The target was an HPt domain-containing protein from Stappiaceae, possibly represented here by a single domain. Its binding site was a mostly helical surface where leucines and aromatic side chains lay among charged residues.

Target sequence: MTDALKTKTAQLVAAYERRLDKDKSELVSSLAAVRNGNATNGFEIVRYIAHRLVGSAHLFGCDDLDLPARTVEKMVDCGADTSLIIQAVNKLVEQIDQSLLAGLEQPDWLDPHAD

Starting 67-residue minibinder: SPPKSVSRSVLELIELLLSQGQATPRALEALASLFGDVNPDDDPAERRARNRARMRALERRFRRMQQ

The predicted pose of the binder on its target:
């Protein structure tokens, strides 16, 4: 992997870390909206974020996010009780915190020689 | 300058890989999945096909620009 590619890869990892932190903050805000009676909009935001995490987290070695994120998405899609969705979102938020604390893995899928 | 978004970082990586002739299908598929917004109502297979088509169009454009 060239120095330029290493630099751009590190920039992508940093950008994804910032997005995870922002996603966490938005999940927390959406739960507050749900608790205050704005459940339809809050669940829409929560579902969108969870779905995006399912599609992306594995690229950065955040496999521990997969089950919590899929659980949130599934519960919103199936119309689970609000208290169960809140519980699932709180668990997802906790896992995002743990992933950020541990640090993200560098994507080896960008290395053309790693075939 | 402001920190780069995921989408901007993806575009810069695509440009770098294409300019060096080192873009693999694995890298382009992964980058495309990070680049597109996810619509909650979209069919996942259709979304993936759209992202692949977008990435192929970008690749063709960059190749023409470098000739």
């Amino acid at each position: 992997m060239t120095d330029a590619l290493k630099t751009k890869t590190a920039q992508l990892v940093a950008a994804y870390e910032r997005r995870l932190d922002k996603d966490k903050s938005e999940l927390v805000s959406s739960l507050a909206a749900v608790r205050n009676g704005n459940a339809t909009n809050g669940f829409e935001i929560v579902r969108y974020i969870a779905h995006r995490l399912v599609g992306s987290a594995h690229l950065f070695g955040c496999d521990d996010l997969d089950l919590p994120a899929r659980t949130v998405e599934k519960m919103v899609d199936c119309g689970a009780d609000t208290s169960l969705i809140i519980q699932a979102v709180n668990k997802l938020v906790e896992q995002i915190d743990q992933s950020l604390l541990a640090g993200l893995e560098q994507p080896d899928w960008l290395d053309p020689h790693a075939d | 300058s402001p920190p780069k978004s995921v989408s901007r970082s993806v575009l810069e990586l695509i440009e770098l890989l294409l300019s060096q002739g080192q873009a693999t299908p694995r890298a382009l598929e992964a980058l495309a999945s990070l680049f597109g917004d996810v619509n909650p109502d979209d069919d996942p297979a259709e979304r993936r096909a759209r992202n692949r088509a977008r990435m192929r169009a970008l690749e063709r454009r960059f190749r023409r620009m470098q000739q």

The binder's first helix lay along the target's Leu5, Lys8, Leu12 and Ala15, while its second reached Leu59, Phe60 and Trp109. Each variant was built on the working design, meaning the best one so far. All structures and binding effects were computed rather than measured, so they may be mistaken.

The first variant changed proline 3 to valine, leucine 13 to histidine and alanine 30 to threonine. On the target, the proline had touched Arg18, the leucine Lys8, Leu12 and Leu110, and the alanine Leu59 and Trp109. With these mutations, engagement was predicted to be severely impaired. No reliable pose emerged, perhaps because polar histidine suited the target's leucines poorly.

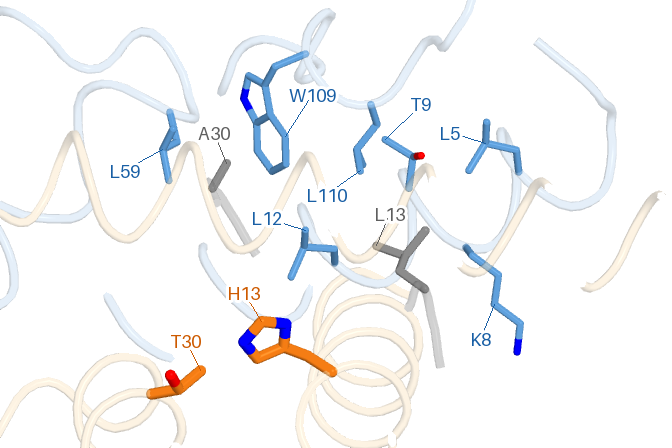
Leucine 13 to histidine and alanine 30 to threonine are overlaid on the earlier pose, old side chains gray and new ones orange, with target residues including Leu12 and Trp109 in blue. In every panel, a dashed line is a polar contact in that particular model; the discussion ignores those that don't recur across predictions.

Next came alanine 27 to leucine, leucine 34 to glutamate and proline 40 to isoleucine, all in the second helix. Only the leucine had been closely engaged, nestling among the target's Leu12, Tyr16, Ser56, Leu59, Phe60 and Trp109. For this binder, the trio greatly hindered predicted binding. The complex could not be placed with confidence, plausibly because burying a charge among oily residues is costly.

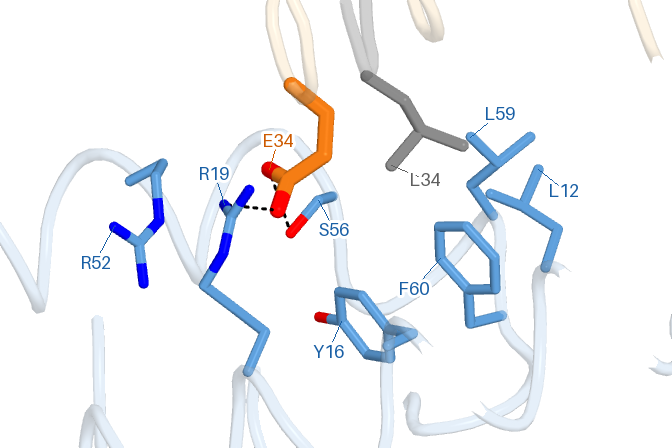
Leucine 34 to glutamate is shown by the target's Tyr16, Leu59 and Phe60.

Another variant combined leucine 16 to arginine, arginine 26 to aspartate and leucine 34 to alanine. Besides Leu34 in its hydrophobic patch, this replaced the binder's Leu16, resting on target Ala4, Leu5 and Lys8, and its Arg26, salt-bridged to target Asp108. Predicted binding was far lower, with no dependable pose. Lost packing and charge repulsion could both have contributed.

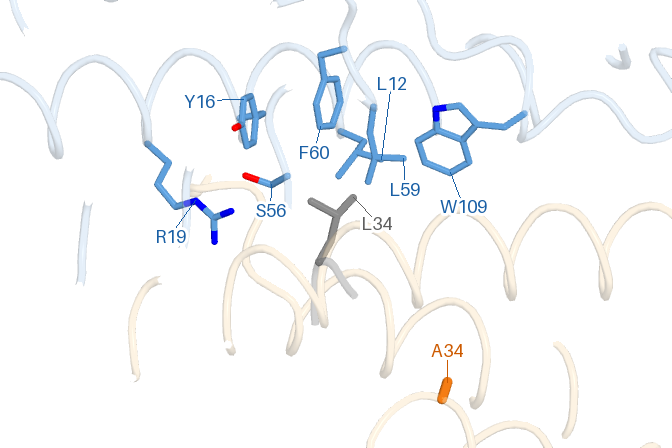
Leucine 34 to alanine is overlaid near the target's Tyr16, Phe60 and Trp109.

Serine 9 to alanine was paired with aspartate 42 to glutamate. The serine, in the first helix, had touched target Leu12, while the aspartate sat in a loop without a lasting partner. When introduced, the pair improved predicted binding and entered the working design. The alanine still met Leu12, possibly a better match for a nonpolar side chain. The glutamate grazed target His51, which also gained a backbone hydrogen bond with binder Asn39.

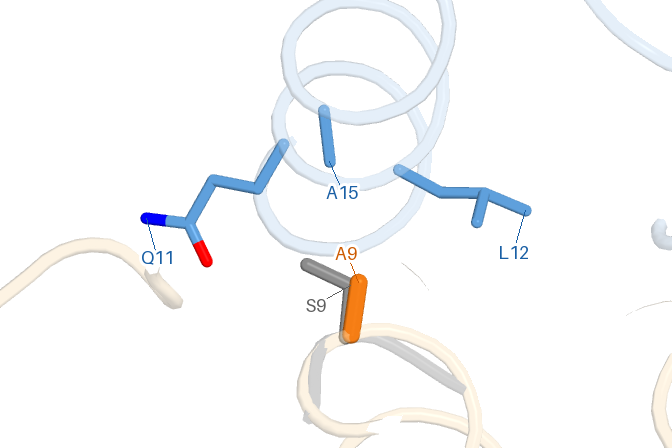
Serine 9 to alanine appears beside the target's Gln11, Leu12 and Ala15.

Valine 10 to alanine and aspartate 37 to leucine replaced residues that only brushed the target's Leu12 and Tyr48, respectively. Here the mutations lowered computed binding and were dropped. The new leucine found no stable contact, and binder Gln22 left target Pro112, but these shifts offered no clear explanation.

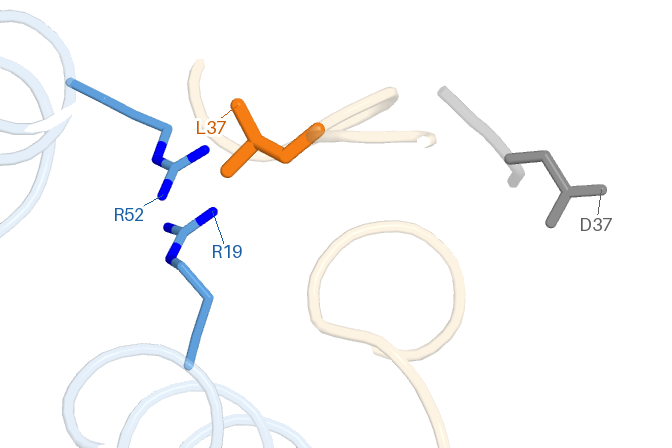
Aspartate 37 to leucine is overlaid near the target's Arg19 and Arg52.

The next variant carried valine 6 to phenylalanine, leucine 13 to glutamine and proline 40 to serine. On the target, the valine had met Ala15, Tyr16 and Arg19, the leucine Lys8, Leu12 and Leu110, and the proline Arg47 and Tyr48. With all three replaced, engagement was expected to suffer badly. No trustworthy pose was found, and a polar residue at position 13 was again a suspect.

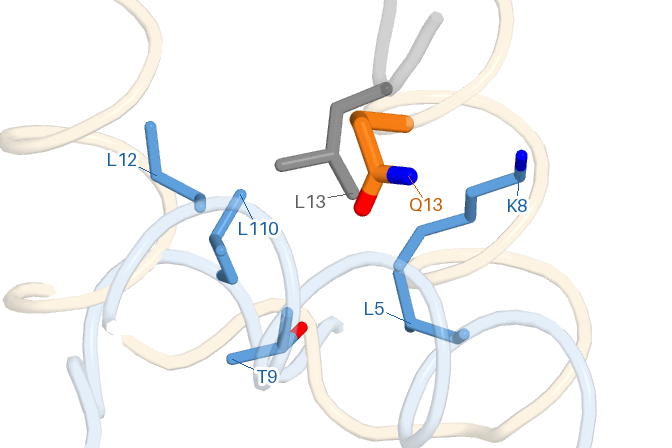
Leucine 13 to glutamine is overlaid among the target's Lys8, Leu12 and Leu110.

Aspartate 37 to leucine returned with glutamine 20 to glutamate and alanine 30 to asparagine. The aspartate had skimmed target Tyr48 and the glutamine target Thr2 and Ala4, while the alanine lay against target Leu59 and Trp109. This combination helped predicted binding and was carried forward. Positions 20 and 30 kept their partners, but the leucine now settled on target Arg52, Gly55 and Ser56, and binder Asp41 gained salt bridges to target Arg19 and Arg52. What leucine offered at position 37 apparently depended on the surrounding sequence.

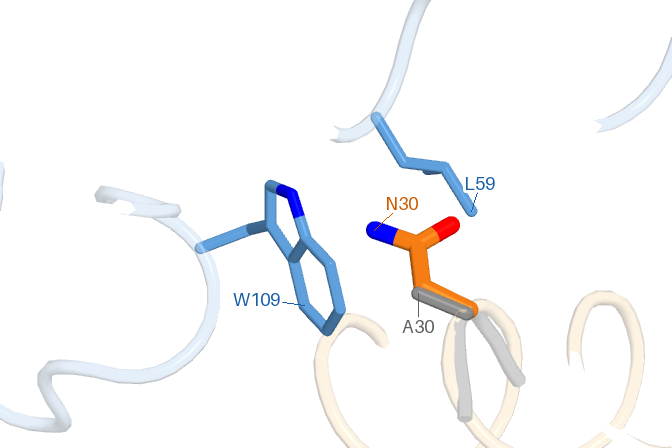
Alanine 30 to asparagine is shown against the target's Leu59 and Trp109.

Valine 6 to leucine, glutamate 12 to aspartate and aspartate 41 to serine followed. On the target, the valine had touched Ala15 and Tyr16, the glutamate had paired with Lys8, and the aspartate had held Arg19, Arg52 and Tyr48. For this set, modelled binding was lower. The leucine added target Arg19 and position 12 kept its salt bridge, but the serine made no lasting contact, a loss that may have mattered in this setting.

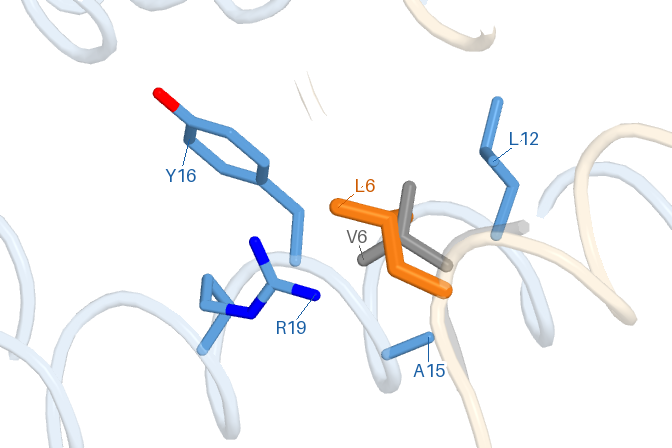
Valine 6 to leucine appears with the target's Ala15, Tyr16 and Arg19.

A smaller variant made only valine 6 to leucine and aspartate 41 to serine, revisiting the same packing at target Ala15 and salt bridges to the target's arginines. Once introduced, these too impaired predicted binding. The leucine again reached target Arg19 and the serine again disengaged, so the decline did not require the mutation at position 12.

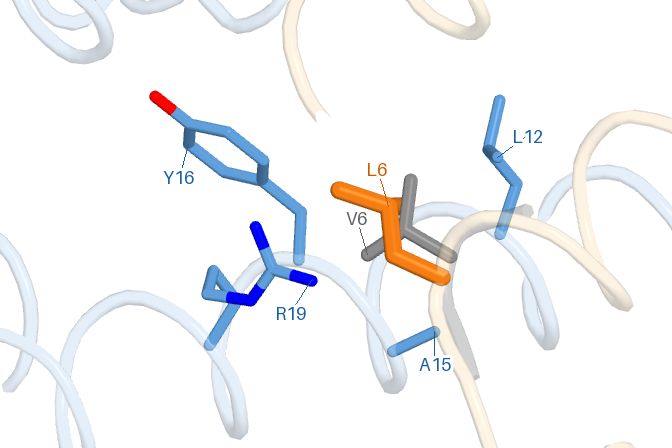
The target's Leu12, Ala15, Tyr16 and Arg19 frame valine 6 to leucine.

Valine 6 to leucine was then paired with glutamate 12 to aspartate, altering the partners of target Ala15, Tyr16 and Lys8. Here predicted binding also fell. The leucine touched target Arg19 and the Lys8 bridge survived, but binder Asp41 lost its bridge to Arg19. The larger side chain may have disturbed that arginine, although it was never tried alone.

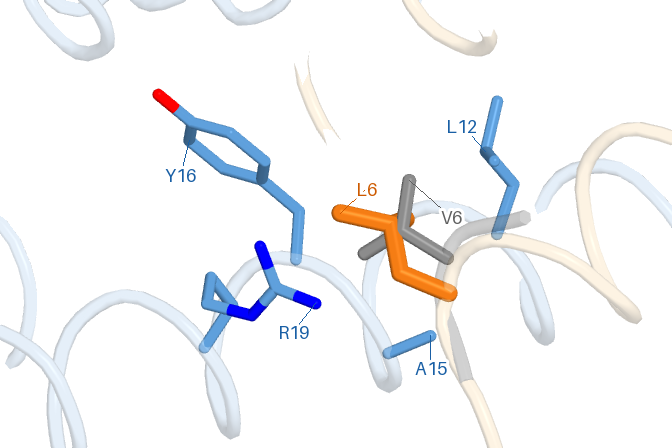
Valine 6 to leucine is drawn near the target's Tyr16 and Arg19.

Aspartate 41 to serine next accompanied arginine 8 to glutamate and leucine 16 to alanine. The aspartate had bridged target Arg19 and Arg52, the arginine had no regular partner, and the leucine had covered target Ala4, Leu5 and Lys8. With these mutations, engagement was predicted to be enhanced, and all three joined the working design. This time the serine hydrogen-bonded to target Arg19 and touched Tyr48, while the new glutamate stayed free. The alanine made little contact, but binder Glu20 and Gln22 closed onto target Leu5, suggesting that the smaller residue had made room.

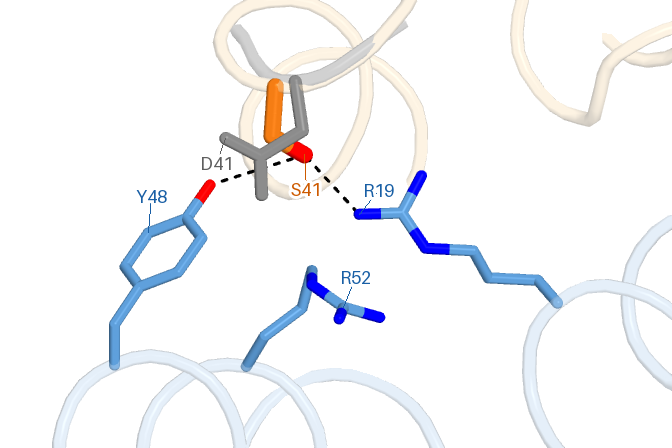
Aspartate 41 to serine is shown with the target's Arg19, Tyr48 and Arg52.

Asparagine 39 to valine and alanine 57 to arginine changed residues in the second and third helices, neither then in sustained contact with the target. For this binder, the pair sharply hindered computed binding. Neither new residue engaged, and binder Ser41 lost target Arg19 and Tyr48. An indirect effect on the fold was possible, but the contacts hardly explained so large a drop.

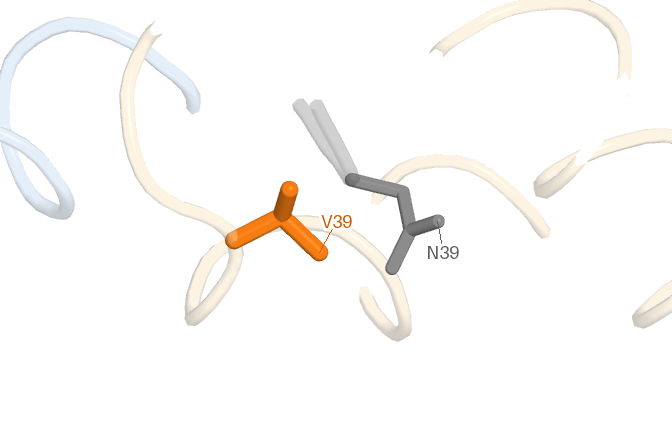
Asparagine 39 to valine is overlaid with no target residue near enough to draw.

Then came alanine 16 to tryptophan, threonine 24 to leucine and leucine 34 to phenylalanine. On the target, the alanine had grazed Leu5 and Lys8, the loop threonine had touched Pro112, and the leucine had rested on Tyr16 and Phe60. Predicted binding was much lower. The binder shifted, with the tryptophan on target Ala4, Leu5 and Lys8 and the phenylalanine over at His51, Arg52 and Gly55. Position 24 came free and binder Glu12 lost its salt bridge, so the added bulk may have displaced the helices.

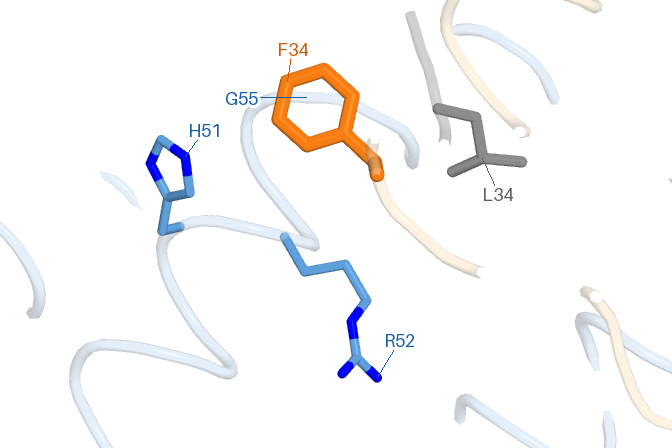
Leucine 34 to phenylalanine is overlaid beside the target's His51, Arg52 and Gly55.

Leucine 31 to arginine and leucine 37 to serine altered the second helix, where the former touched target Trp109 and the latter target Arg52, Gly55 and Ser56. Introducing them severely impaired predicted binding. No convincing pose remained, probably because the helix had lost part of its hydrophobic face.

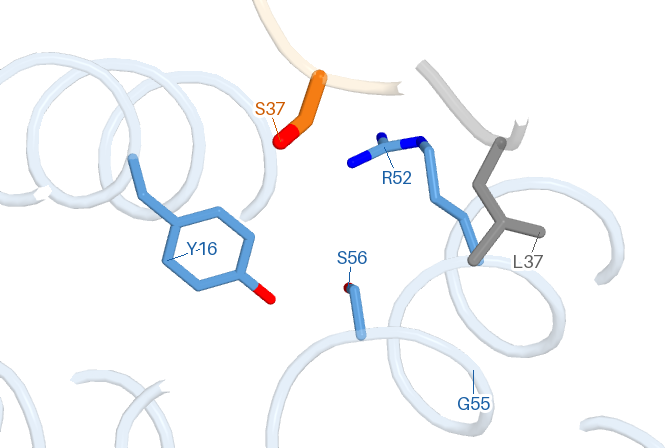
Leucine 37 to serine is overlaid near the target's Arg52, Gly55 and Ser56.

Another variant joined valine 6 to leucine with glutamate 29 to arginine and asparagine 30 to leucine. The valine had touched target Ala15, the glutamate nothing consistently, and the asparagine target Leu59 and Trp109. Here predicted binding held about steady, and the working design stayed unchanged. Position 6 added target Tyr16 and Arg19 and position 30 kept its partners, but binder Leu34 lost Tyr16, perhaps an even trade.

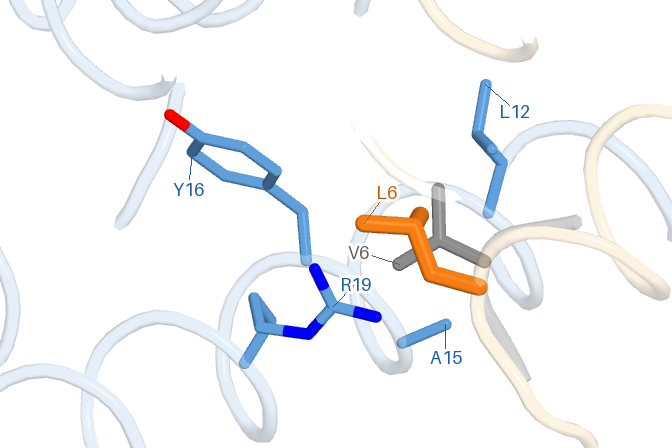
Valine 6 to leucine sits by the target's Ala15, Tyr16 and Arg19.

Arginine 26 to methionine, asparagine 30 to valine and glutamate 42 to aspartate came next. On the target, the arginine had leaned on Trp109, the asparagine on Leu59 and Trp109, and the glutamate had bridged to Arg19. Engagement was predicted to be roughly preserved, and the mutations were not kept. Each replacement held the same contacts, suggesting some tolerance at these positions.

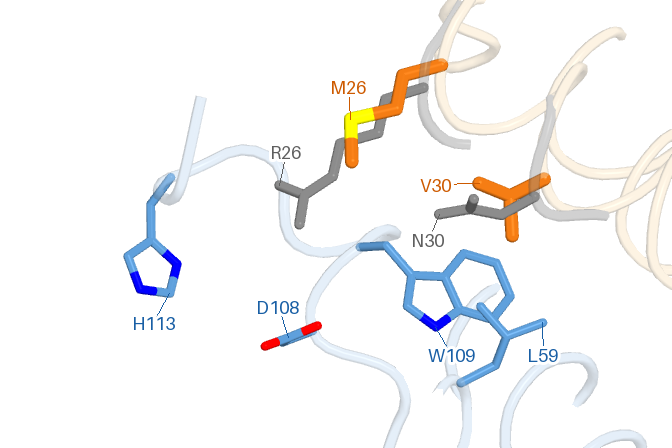
Asparagine 30 to valine and arginine 26 to methionine appear near the target's Leu59, Asp108 and Trp109.

Leucine 13 to serine was combined with glutamate 20 to aspartate and arginine 26 to lysine. On the target, the leucine had met Lys8 and Leu110, the glutamate Thr2 and Leu5, and the arginine Trp109. For this binder, the set greatly hindered predicted binding and left no credible pose. Losing the leucine seemed the likeliest cause, since the other mutations were conservative.

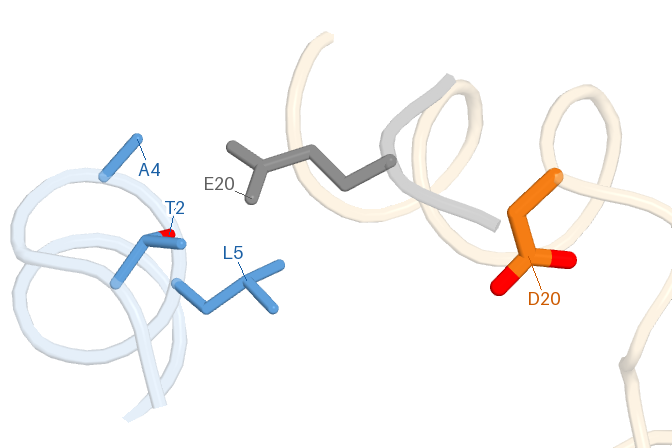
Glutamate 20 to aspartate is overlaid beside the target's Thr2, Ala4 and Leu5.

Valine 6 to leucine and glutamate 12 to aspartate were retried in this working design, where the valine touched target Ala15 and the glutamate bridged to target Lys8. For this pair, computed binding was now about level, and neither was adopted. The leucine added target Tyr16 and Arg19 while the shorter aspartate scarcely reached Lys8, so gains and losses may have cancelled.

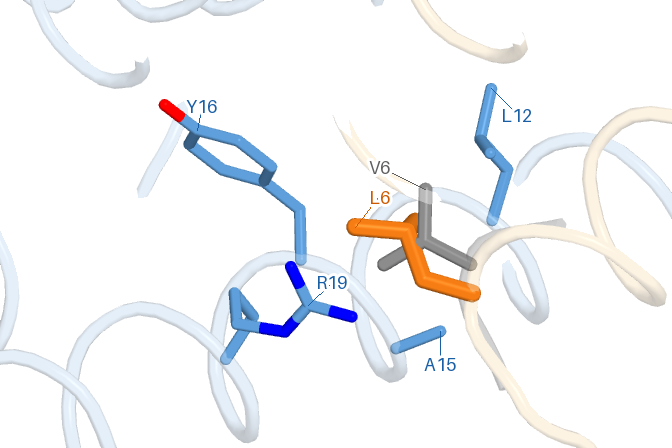
Valine 6 to leucine is shown alongside the target's Leu12, Ala15, Tyr16 and Arg19.

The best design overall therefore carried arginine 8 to glutamate, serine 9 to alanine, leucine 16 to alanine, glutamine 20 to glutamate, alanine 30 to asparagine, aspartate 37 to leucine, aspartate 41 to serine and aspartate 42 to glutamate. Its interface was confidently modelled, and its predicted binding was far better than the starting design's.

Final sequence: SPPKSVSEAVLELIEALLSEGQATPRALENLASLFGLVNPSEDPAERRARNRARMRALERRFRRMQQ

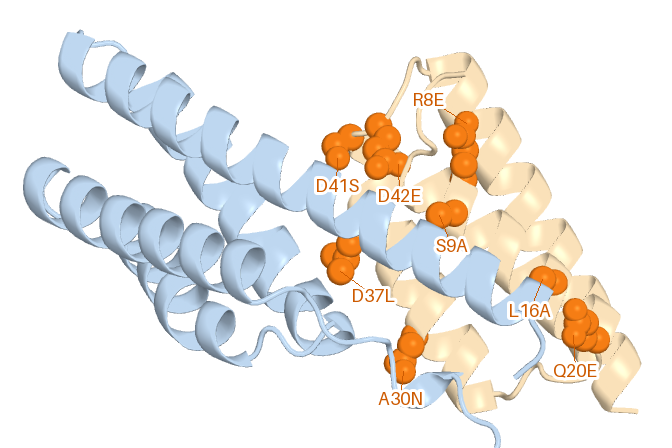
The final complex shows the target in pale blue and the binder in pale orange, with side chains changed from the start as orange spheres.

Against this target, the predictions favored a hydrophobic face built from the binder's leucines: Leu13 against target Lys8 and Leu110, Leu31 against Trp109, Leu34 against Tyr16 and Phe60, and Leu37 against Arg52, Gly55 and Ser56. Small alanines suited binder positions 9 and 16. Polar residues served the edges, with binder Glu12 meeting target Lys8, Glu20 meeting target Thr2, and Ser41 and Glu42 meeting target Arg19. Positions 26 and 30 accepted several side chains that maintained contact with target Trp109.

The predictions disfavored variants with polar or charged replacements for those leucines, as well as the one with bulky aromatics at 16 and 34 and the one altering 39 and 57. Enlarging binder Val6 never accompanied a gain. Because mutations came in groups, no single one could claim the credit or blame, but the most consistent advice from the predictions was to keep leucine at positions 13 and 34.